The starting design is a 119-residue nanobody (VHH) modelled against a largely helical surface of the lichenan-specific phosphotransferase enzyme IIA component from Lactobacillales. All structures and effects described here come from computation, and none is measured experimentally.

Target sequence: MAGQDKSSSQELMRLIVKSSKVTAQVMQSLELAQSGQKEEANAELEQARKLSVEAHNLQTSLIQSELSGQANPPSLLAVHAQDHFMNSHLLLELAAVFLNQIEEIEDLKARIAKLEQVGE

Starting binder sequence: QVQLQESGGGLVQAGGSLRLSCAASGFTSDIFIMGWYRQAPGKEREFVAAIIVDGIPVYADSVKGRFTISRDNAKNTVYLQMNSLKPEDTAVYYCAAETLRDNEFTGYWGQGTQVTVSS

This is the structural model for those sequences.
């Protein structure tokens, strides 16, 4: 647990934690973008991407252990870890789409504001 | 100043129960994993139980069904309820905590609390 124990259950716990953190970072990025804090939103998303790579590497290691015959039979903990990992990955992929849409909305709002100012 | 403070250790007869507590203070980032390790004289420190922030516990095989881990996230405190204690459970019990810093887990240890189970 304290960084030196490498049992499969502890590795699954670490996968859950990293995946959950990715999800939280993506949600924070979207919140920052919606409040107009564009640079902070992009920085948070980049941190989420880096952590997602770490989570993916851990997931790959667990799969390699299973393929080599070193893994225990599937457990509910392993299924729960997979759910967290896949959810975080999907959310990360969708985040780029949402950030682009937020940027387009802000551009349109700025263009509308100019048109309203000119009409006066 | 990060600190983990254990309490609740002591002397108990075989078959008895003890409840350990560990309060975390001084942490500036979230504590994602809290747990317990133990070290008997002349032996290496071994894993006992851990619990993640969302409440999922993991136990060593030697304690399953006898020990229950829980945490109070508002107090940053982890508890270990130890039932049906055996002389083999005699050890110093260490609280452990893990945070994420720069996408790497950083581990912290408490000073330990003695648990002695007499036959």

Residues are numbered sequentially along each chain, without an antibody numbering scheme. The binder gathers around one target helix, with I33, A50, I52 and V58 against target M13, and F32, I33, I52 and F105 against target V17. In CDR3, E98 forms a salt bridge with target R14, L100 lies along target K18, and N103 reaches target L51 and E54. CDR2 residue I56 meets target H80, while framework residues F47 and W109 touch target Q10 and A2, respectively.

## Design 1

With V to W at position 58 and N to Q at position 103, affinity for the target is estimated to be far lower than that of the running best, here the starting design. Binder V58 originally rests on target M13, and N103 on target L51 and E54. The variant cannot be placed reliably. Tryptophan may be too bulky beside the helix, but the two swaps are not separated.

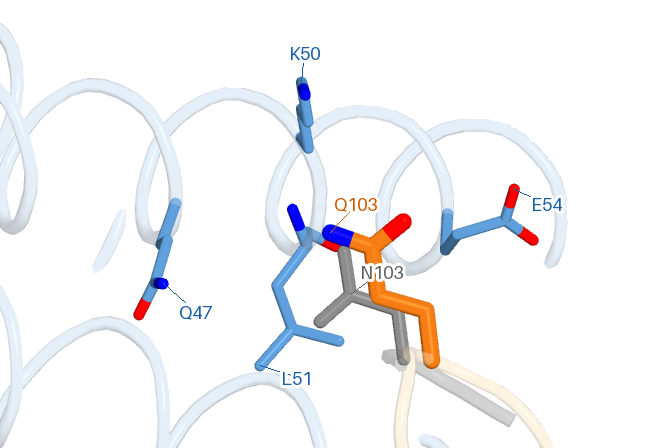
N to Q at position 103, with the old side chain in gray, the new one in orange, and target Q47, K50, L51 and E54 in blue. Here and below, any dashes link polar atoms that lie close in one sampled model; the description keeps to bonds found in a majority of the models.

## Design 2

If I is swapped to Q at position 33, binding is predicted to be much poorer. In CDR1, I33 spans target M13 and V17, and with glutamine the model finds no dependable binding arrangement. A polar amide is probably a poor substitute for a branched hydrocarbon on this nonpolar patch.

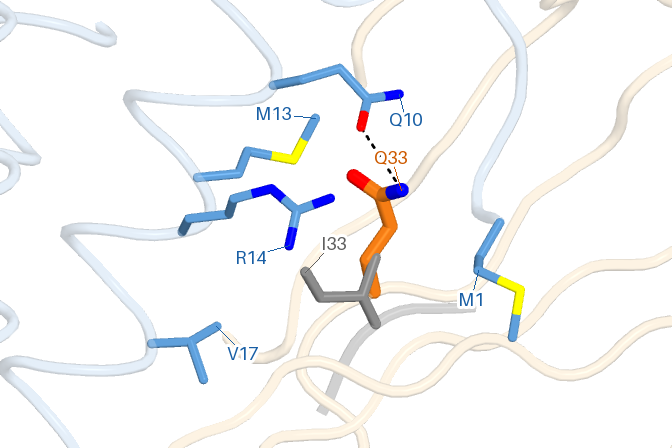
I to Q at position 33, near target Q10, M13, R14 and V17.

## Design 3

Per the model, binding after I to Y at position 33 and L to I at position 100 moves sharply downward from the running best. The original residues cover target M13 and V17, and target K18, respectively, while the placement of their replacements is uncertain. A second failure involving position 33 suggests a need for a compact nonpolar residue, although the CDR3 swap may contribute.

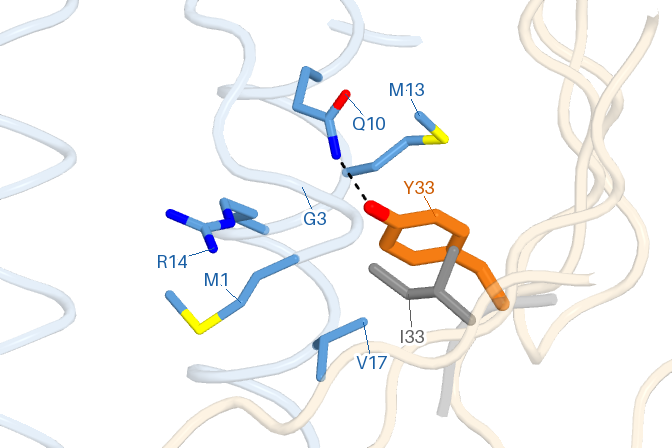
I to Y at position 33, near target Q10, M13, R14 and V17.

## Design 4

Assuming the binder acquires I to F at position 56, the complex is expected to be more stable. Where isoleucine meets only target H80, phenylalanine also reaches target L76 and L77, and nearby binder D54 gains hydrogen bonds to target H80 and H84. The larger ring plausibly covers leucine surface that isoleucine leaves exposed. This design becomes the running best.

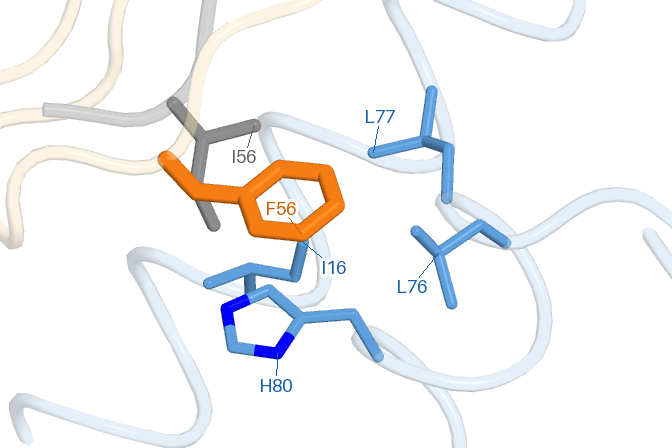
I to F at position 56, with target I16, L76, L77 and H80.

## Design 5

According to the prediction, F to E at position 32 together with F to Y at position 56 makes the binder better at holding the target. In CDR1, E32 keeps the contact with target V17. Binder Y56 retains target L77 and H80 but leaves L76, and the hydrogen bonds from binder D54 disappear. These contacts do not explain the gain. Both swaps are carried forward.

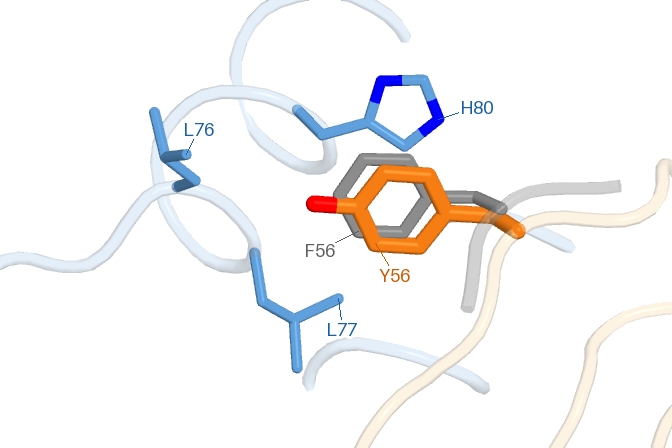
F to Y at position 56, with target L76, L77 and H80.

## Design 6

After Y to F at position 56, the modelled interaction is essentially undisturbed. Phenylalanine regains target L76 while keeping L77 and H80, so the hydroxyl seems to matter little here. This variant differs from design 4 only by binder E32, which points to the glutamate as the source of the gain in design 5. The running best keeps Y56.

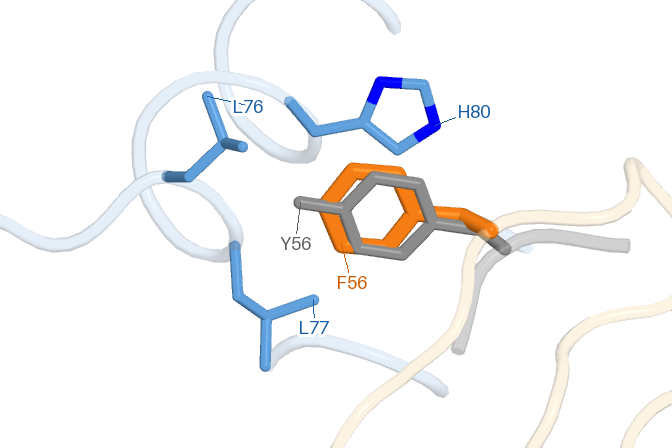
Y to F at position 56, with target L76, L77 and H80.

## Design 7

With F to D at position 105, affinity is estimated to be lower than that of the running best. The CDR3 phenylalanine lies across target R14, V17 and K18. Aspartate still touches R14 and forms a salt bridge with K18, but gives up V17. Neither that charge pair nor new hydrogen bonds from binder Y37 to target D5 and Q10 appear to repay the loss of the ring's nonpolar surface.

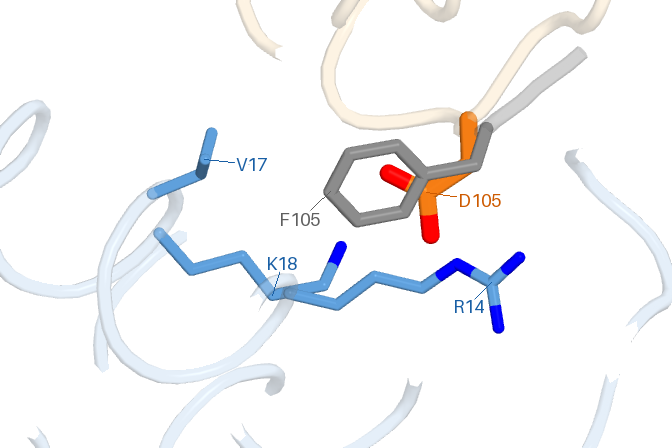
F to D at position 105, with target R14, V17 and K18.

## Design 8

If I is swapped to W at position 52, binding is predicted to be far poorer. In the running best, this CDR2 isoleucine sits against target M13 and I16. The variant has no trustworthy placement, consistent with an indole too large for the space against the helix.

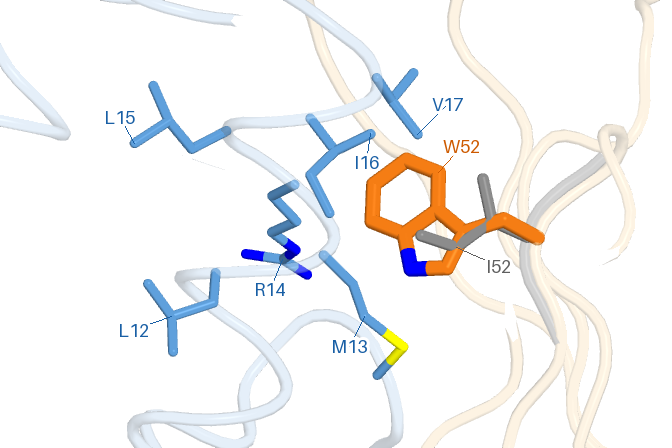
I to W at position 52, with the variant laid onto the earlier design's pose near target M13, I16 and V17.

## Design 9

Per the model, binding after V to N at position 58 moves upward relative to the running best. Asparagine preserves valine's contacts with target M13 and L77 and adds a hydrogen bond to target S9. In the binder framework, Y37 gains a hydrogen bond to target D5, and F47 settles against target Q10. A small amide seems to suit this boundary between nonpolar and polar surface. N58 joins E32 and Y56 in the running best.

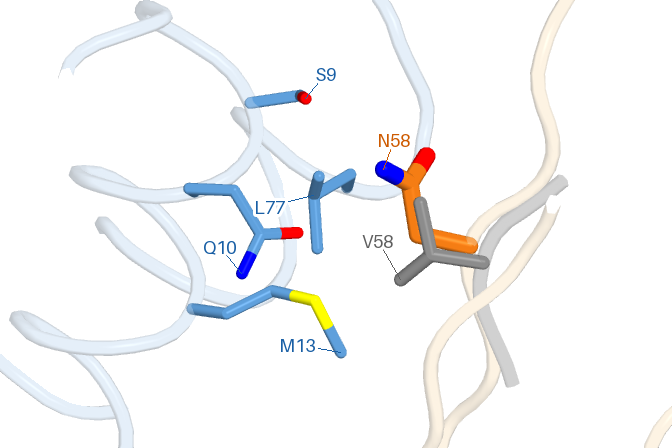
V to N at position 58, with target S9, Q10, M13 and L77.

## Design 10

Due to F to R at position 105, the predicted interaction is undermined. Arginine abandons target R14, V17 and K18 and only grazes target Q4, while binder L100 and N103 both lose hold of target K18. Repulsion from the positively charged stretch of helix is a likely cause. As with aspartate, a charged residue leaves the contact with target V17 unmade.

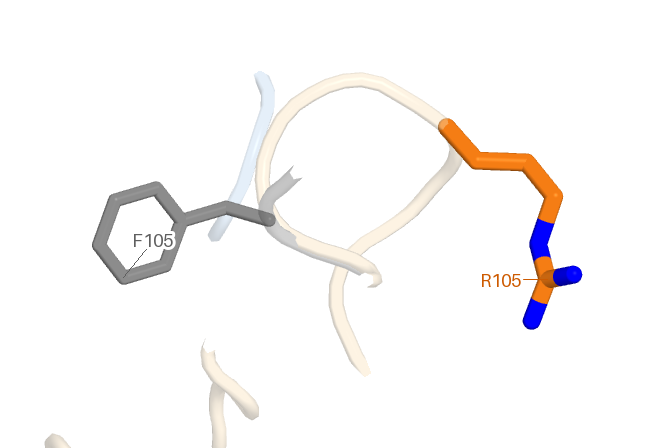
F to R at position 105, with the old binder laid onto the new pose and no target residue close enough to draw.

## Design 11

With I to F at position 51 and N to I at position 103, affinity is estimated to be lower than that of the running best. Binder I51 only brushes target M13, and F51 has no consistent partner. Binder I103 keeps the backbone hydrogen bond to target K18 and the contacts with L51 and E54, and adds target K50. However, the binder shifts, separating its Y56 from target L77 and breaking the bond between its Y37 and target D5. Either swap could be responsible.

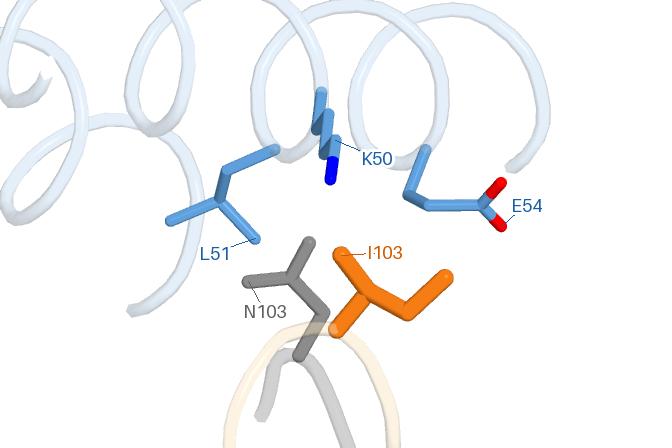
N to I at position 103, with target K50, L51 and E54.

## Design 12

If N to V at position 58 and N to D at position 103 are made together, binding is expected to be poorer. Valine forfeits the hydrogen bond to target S9, undoing design 9, which may be enough to explain the decline. Binder D103 retains the contacts of asparagine. Its negative charge lies beside target E54, but any cost of that pairing is not isolated.

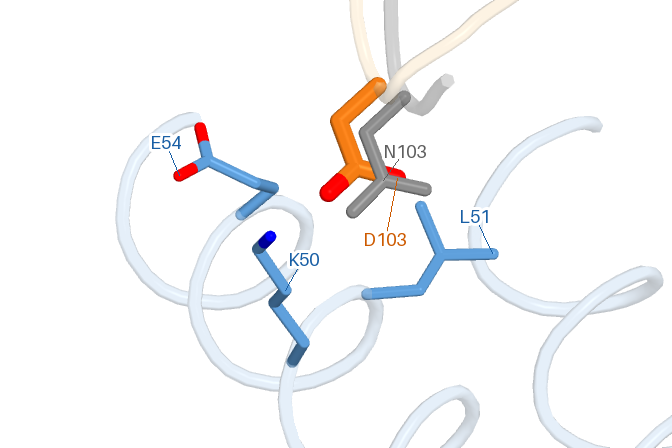
N to D at position 103, with target K50, L51 and E54.

## Design 13

Per the model, binding after Y to V at position 56 and E to D at position 98 moves steeply downward. In the running best, Y56 covers target L76, L77 and H80 and hydrogen-bonds to the L76 backbone, while binder E98 pairs with target R14. No reliable complex emerges for the variant. Both replacements are shorter, so either may fail to reach its partners.

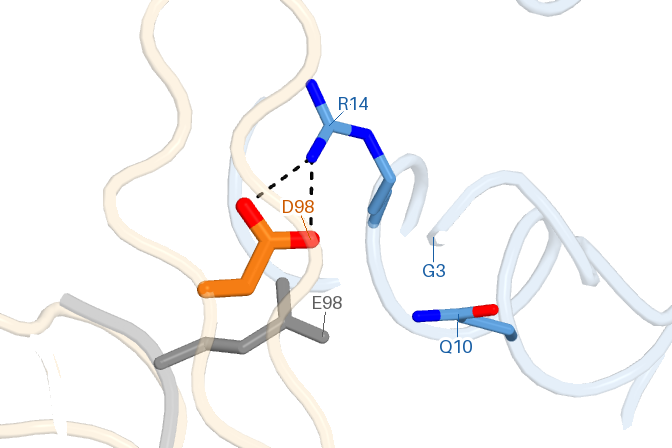
E to D at position 98, with target G3, Q10 and R14.

## Design 14

Assuming the binder acquires Y to L at position 56 and G to L at position 107, the complex is predicted to be less stable. Binder L56 touches only target H80, losing both target leucines and the backbone hydrogen bond. Position 107 in CDR3 trades glancing contact with target A2 and G3 for equally faint contact with Q10, and the binder shifts. Leucine's limited reach resembles that of the original I56, although the glycine swap may also matter.

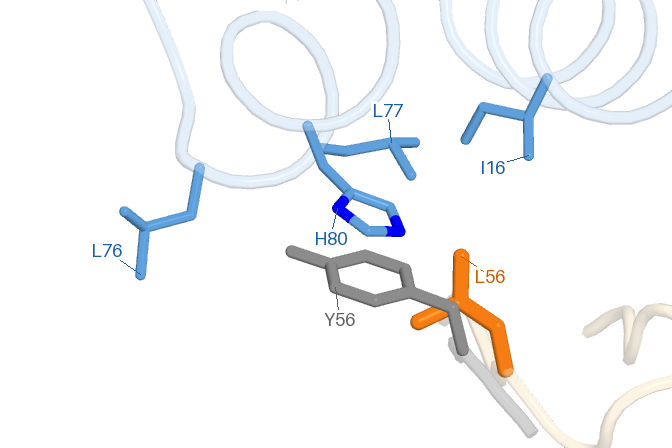
Y to L at position 56, with target I16, L76, L77 and H80.

## Design 15

According to the prediction, N to W at position 58 with F to I at position 105 makes the binder much worse at holding the target. Binder W58 touches target S9 and L77, but loses the S9 hydrogen bond and the M13 contact. Binder I105 keeps only target R14, and the backbone bond from binder N103 to target K18 is lost. Both sites surrender contact with the central helix, so both may contribute.

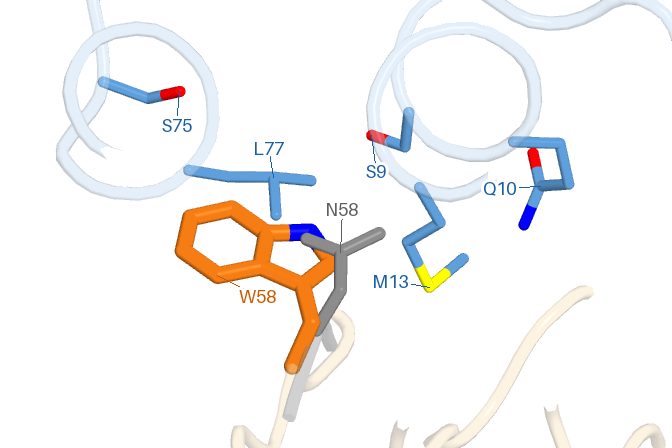
N to W at position 58, with target S9, Q10, M13 and L77.

## Design 16

Due to I to P at position 52, the computed interaction is severely undermined. Proline keeps target M13 but no longer reaches I16, and binder N58 also slips off target M13. A new hydrogen bond from binder D54 to target H84 does not compensate. Proline offers less reach and constrains the backbone, which may distort CDR2.

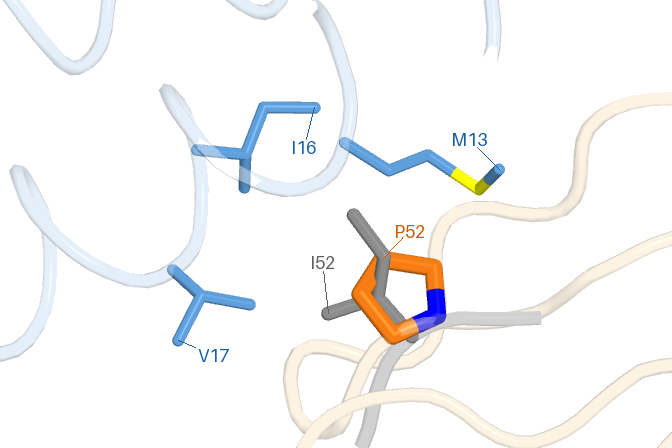
I to P at position 52, with target M13, I16 and V17.

## Design 17

With I to M at position 52, affinity is estimated to be lower than that of the running best. Methionine maintains contact with target M13 and I16, which may be why it costs less than tryptophan or proline. Binder I33 and F47 nevertheless lose target R14 and Q10, respectively. The site appears to prefer isoleucine's compact, branched shape to a longer, flexible chain.

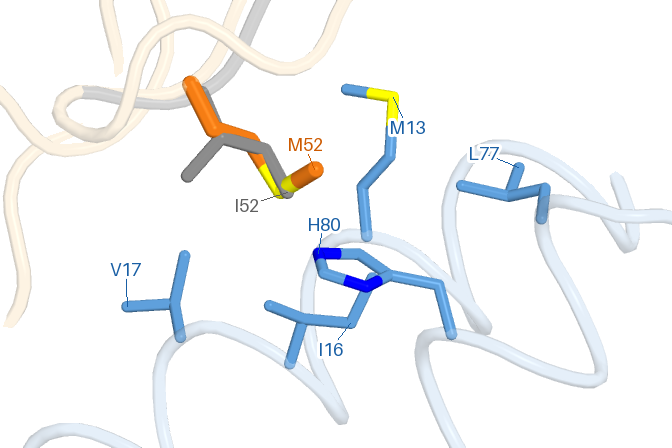
I to M at position 52, with target M13, I16, V17, L77 and H80.

## Design 18

If Y to R at position 56 and F to W at position 105 are both made, binding is predicted to be much poorer. Arginine hydrogen-bonds to target H80 and H84 but leaves L76 and L77 uncovered. Binder W105 still spans target R14, V17 and K18. The lost leucine contacts are the more visible defect, though a penalty from the larger ring at 105 cannot be excluded.

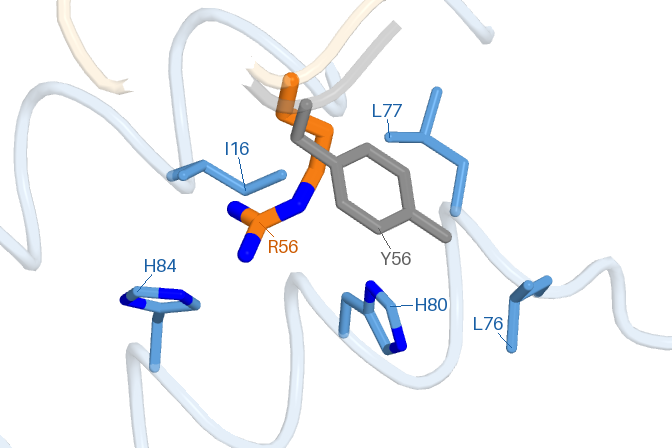
Y to R at position 56, with target L76, L77, H80 and H84.

## Design 19

Per the model, binding after I to M at position 51 moves far downward from the running best. Both residues merely skim target M13, so direct contacts do not explain the drop. Elsewhere, binder Y56 loses target L77, F47 loses target Q10, and Y37 loses its hydrogen bond to target D5. Binder I51 may act indirectly by supporting the shape of CDR2.

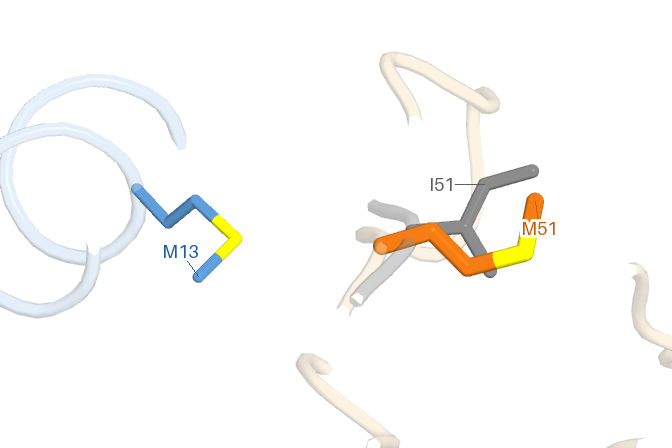
I to M at position 51, with target M13.

## The resulting design

The best design overall is design 9, whose predicted binding is far better than that of the start.

Final binder sequence: QVQLQESGGGLVQAGGSLRLSCAASGFTSDIEIMGWYRQAPGKEREFVAAIIVDGYPNYADSVKGRFTISRDNAKNTVYLQMNSLKPEDTAVYYCAAETLRDNEFTGYWGQGTQVTVSS

It carries F to E at position 32, I to Y at position 56 and V to N at position 58, and its interface is modelled with moderate confidence. In this complex, binder E32 forms a salt bridge with target K21 while still touching V17, a plausible reason for the benefit of glutamate.

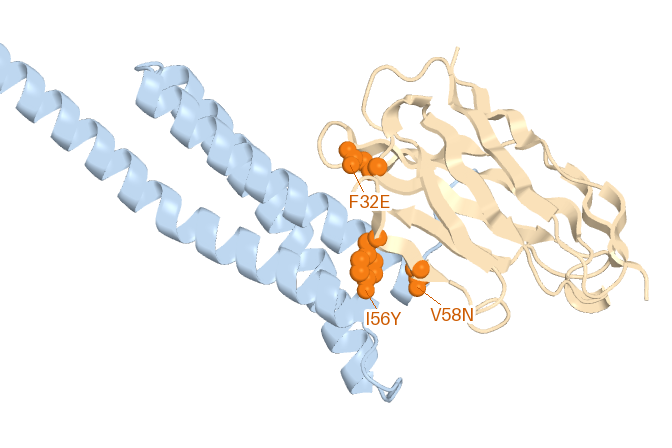
The whole final complex, with the target in pale blue, the binder in pale orange, and side chains that differ from the start as orange spheres.

The predictions favor a binder that covers target M13, I16 and V17 with closely fitting nonpolar residues: isoleucine at positions 33 and 52, and phenylalanine at 105, which also lies along target R14 and K18. At position 56 they favor an aromatic ring, tyrosine or phenylalanine, over target L76, L77 and H80. Polar residues suit the rim, with binder E32 near target K21 and N58 near target S9. The favored design also retains binder E98 against target R14 and N103 beside target L51 and E54, although neither is varied alone.

The predictions disfavor glutamine at position 33, charge of either sign at 105, and a bulky, flexible or backbone-constraining replacement at 52. Tryptophan at 58 and nonaromatic replacements for Y56 also fare poorly, though only paired swaps test them. Binder I51 is best retained despite its slight contact with the target. Across the series, a new hydrogen bond or salt bridge tends to help predicted binding when the nonpolar contacts around it are preserved.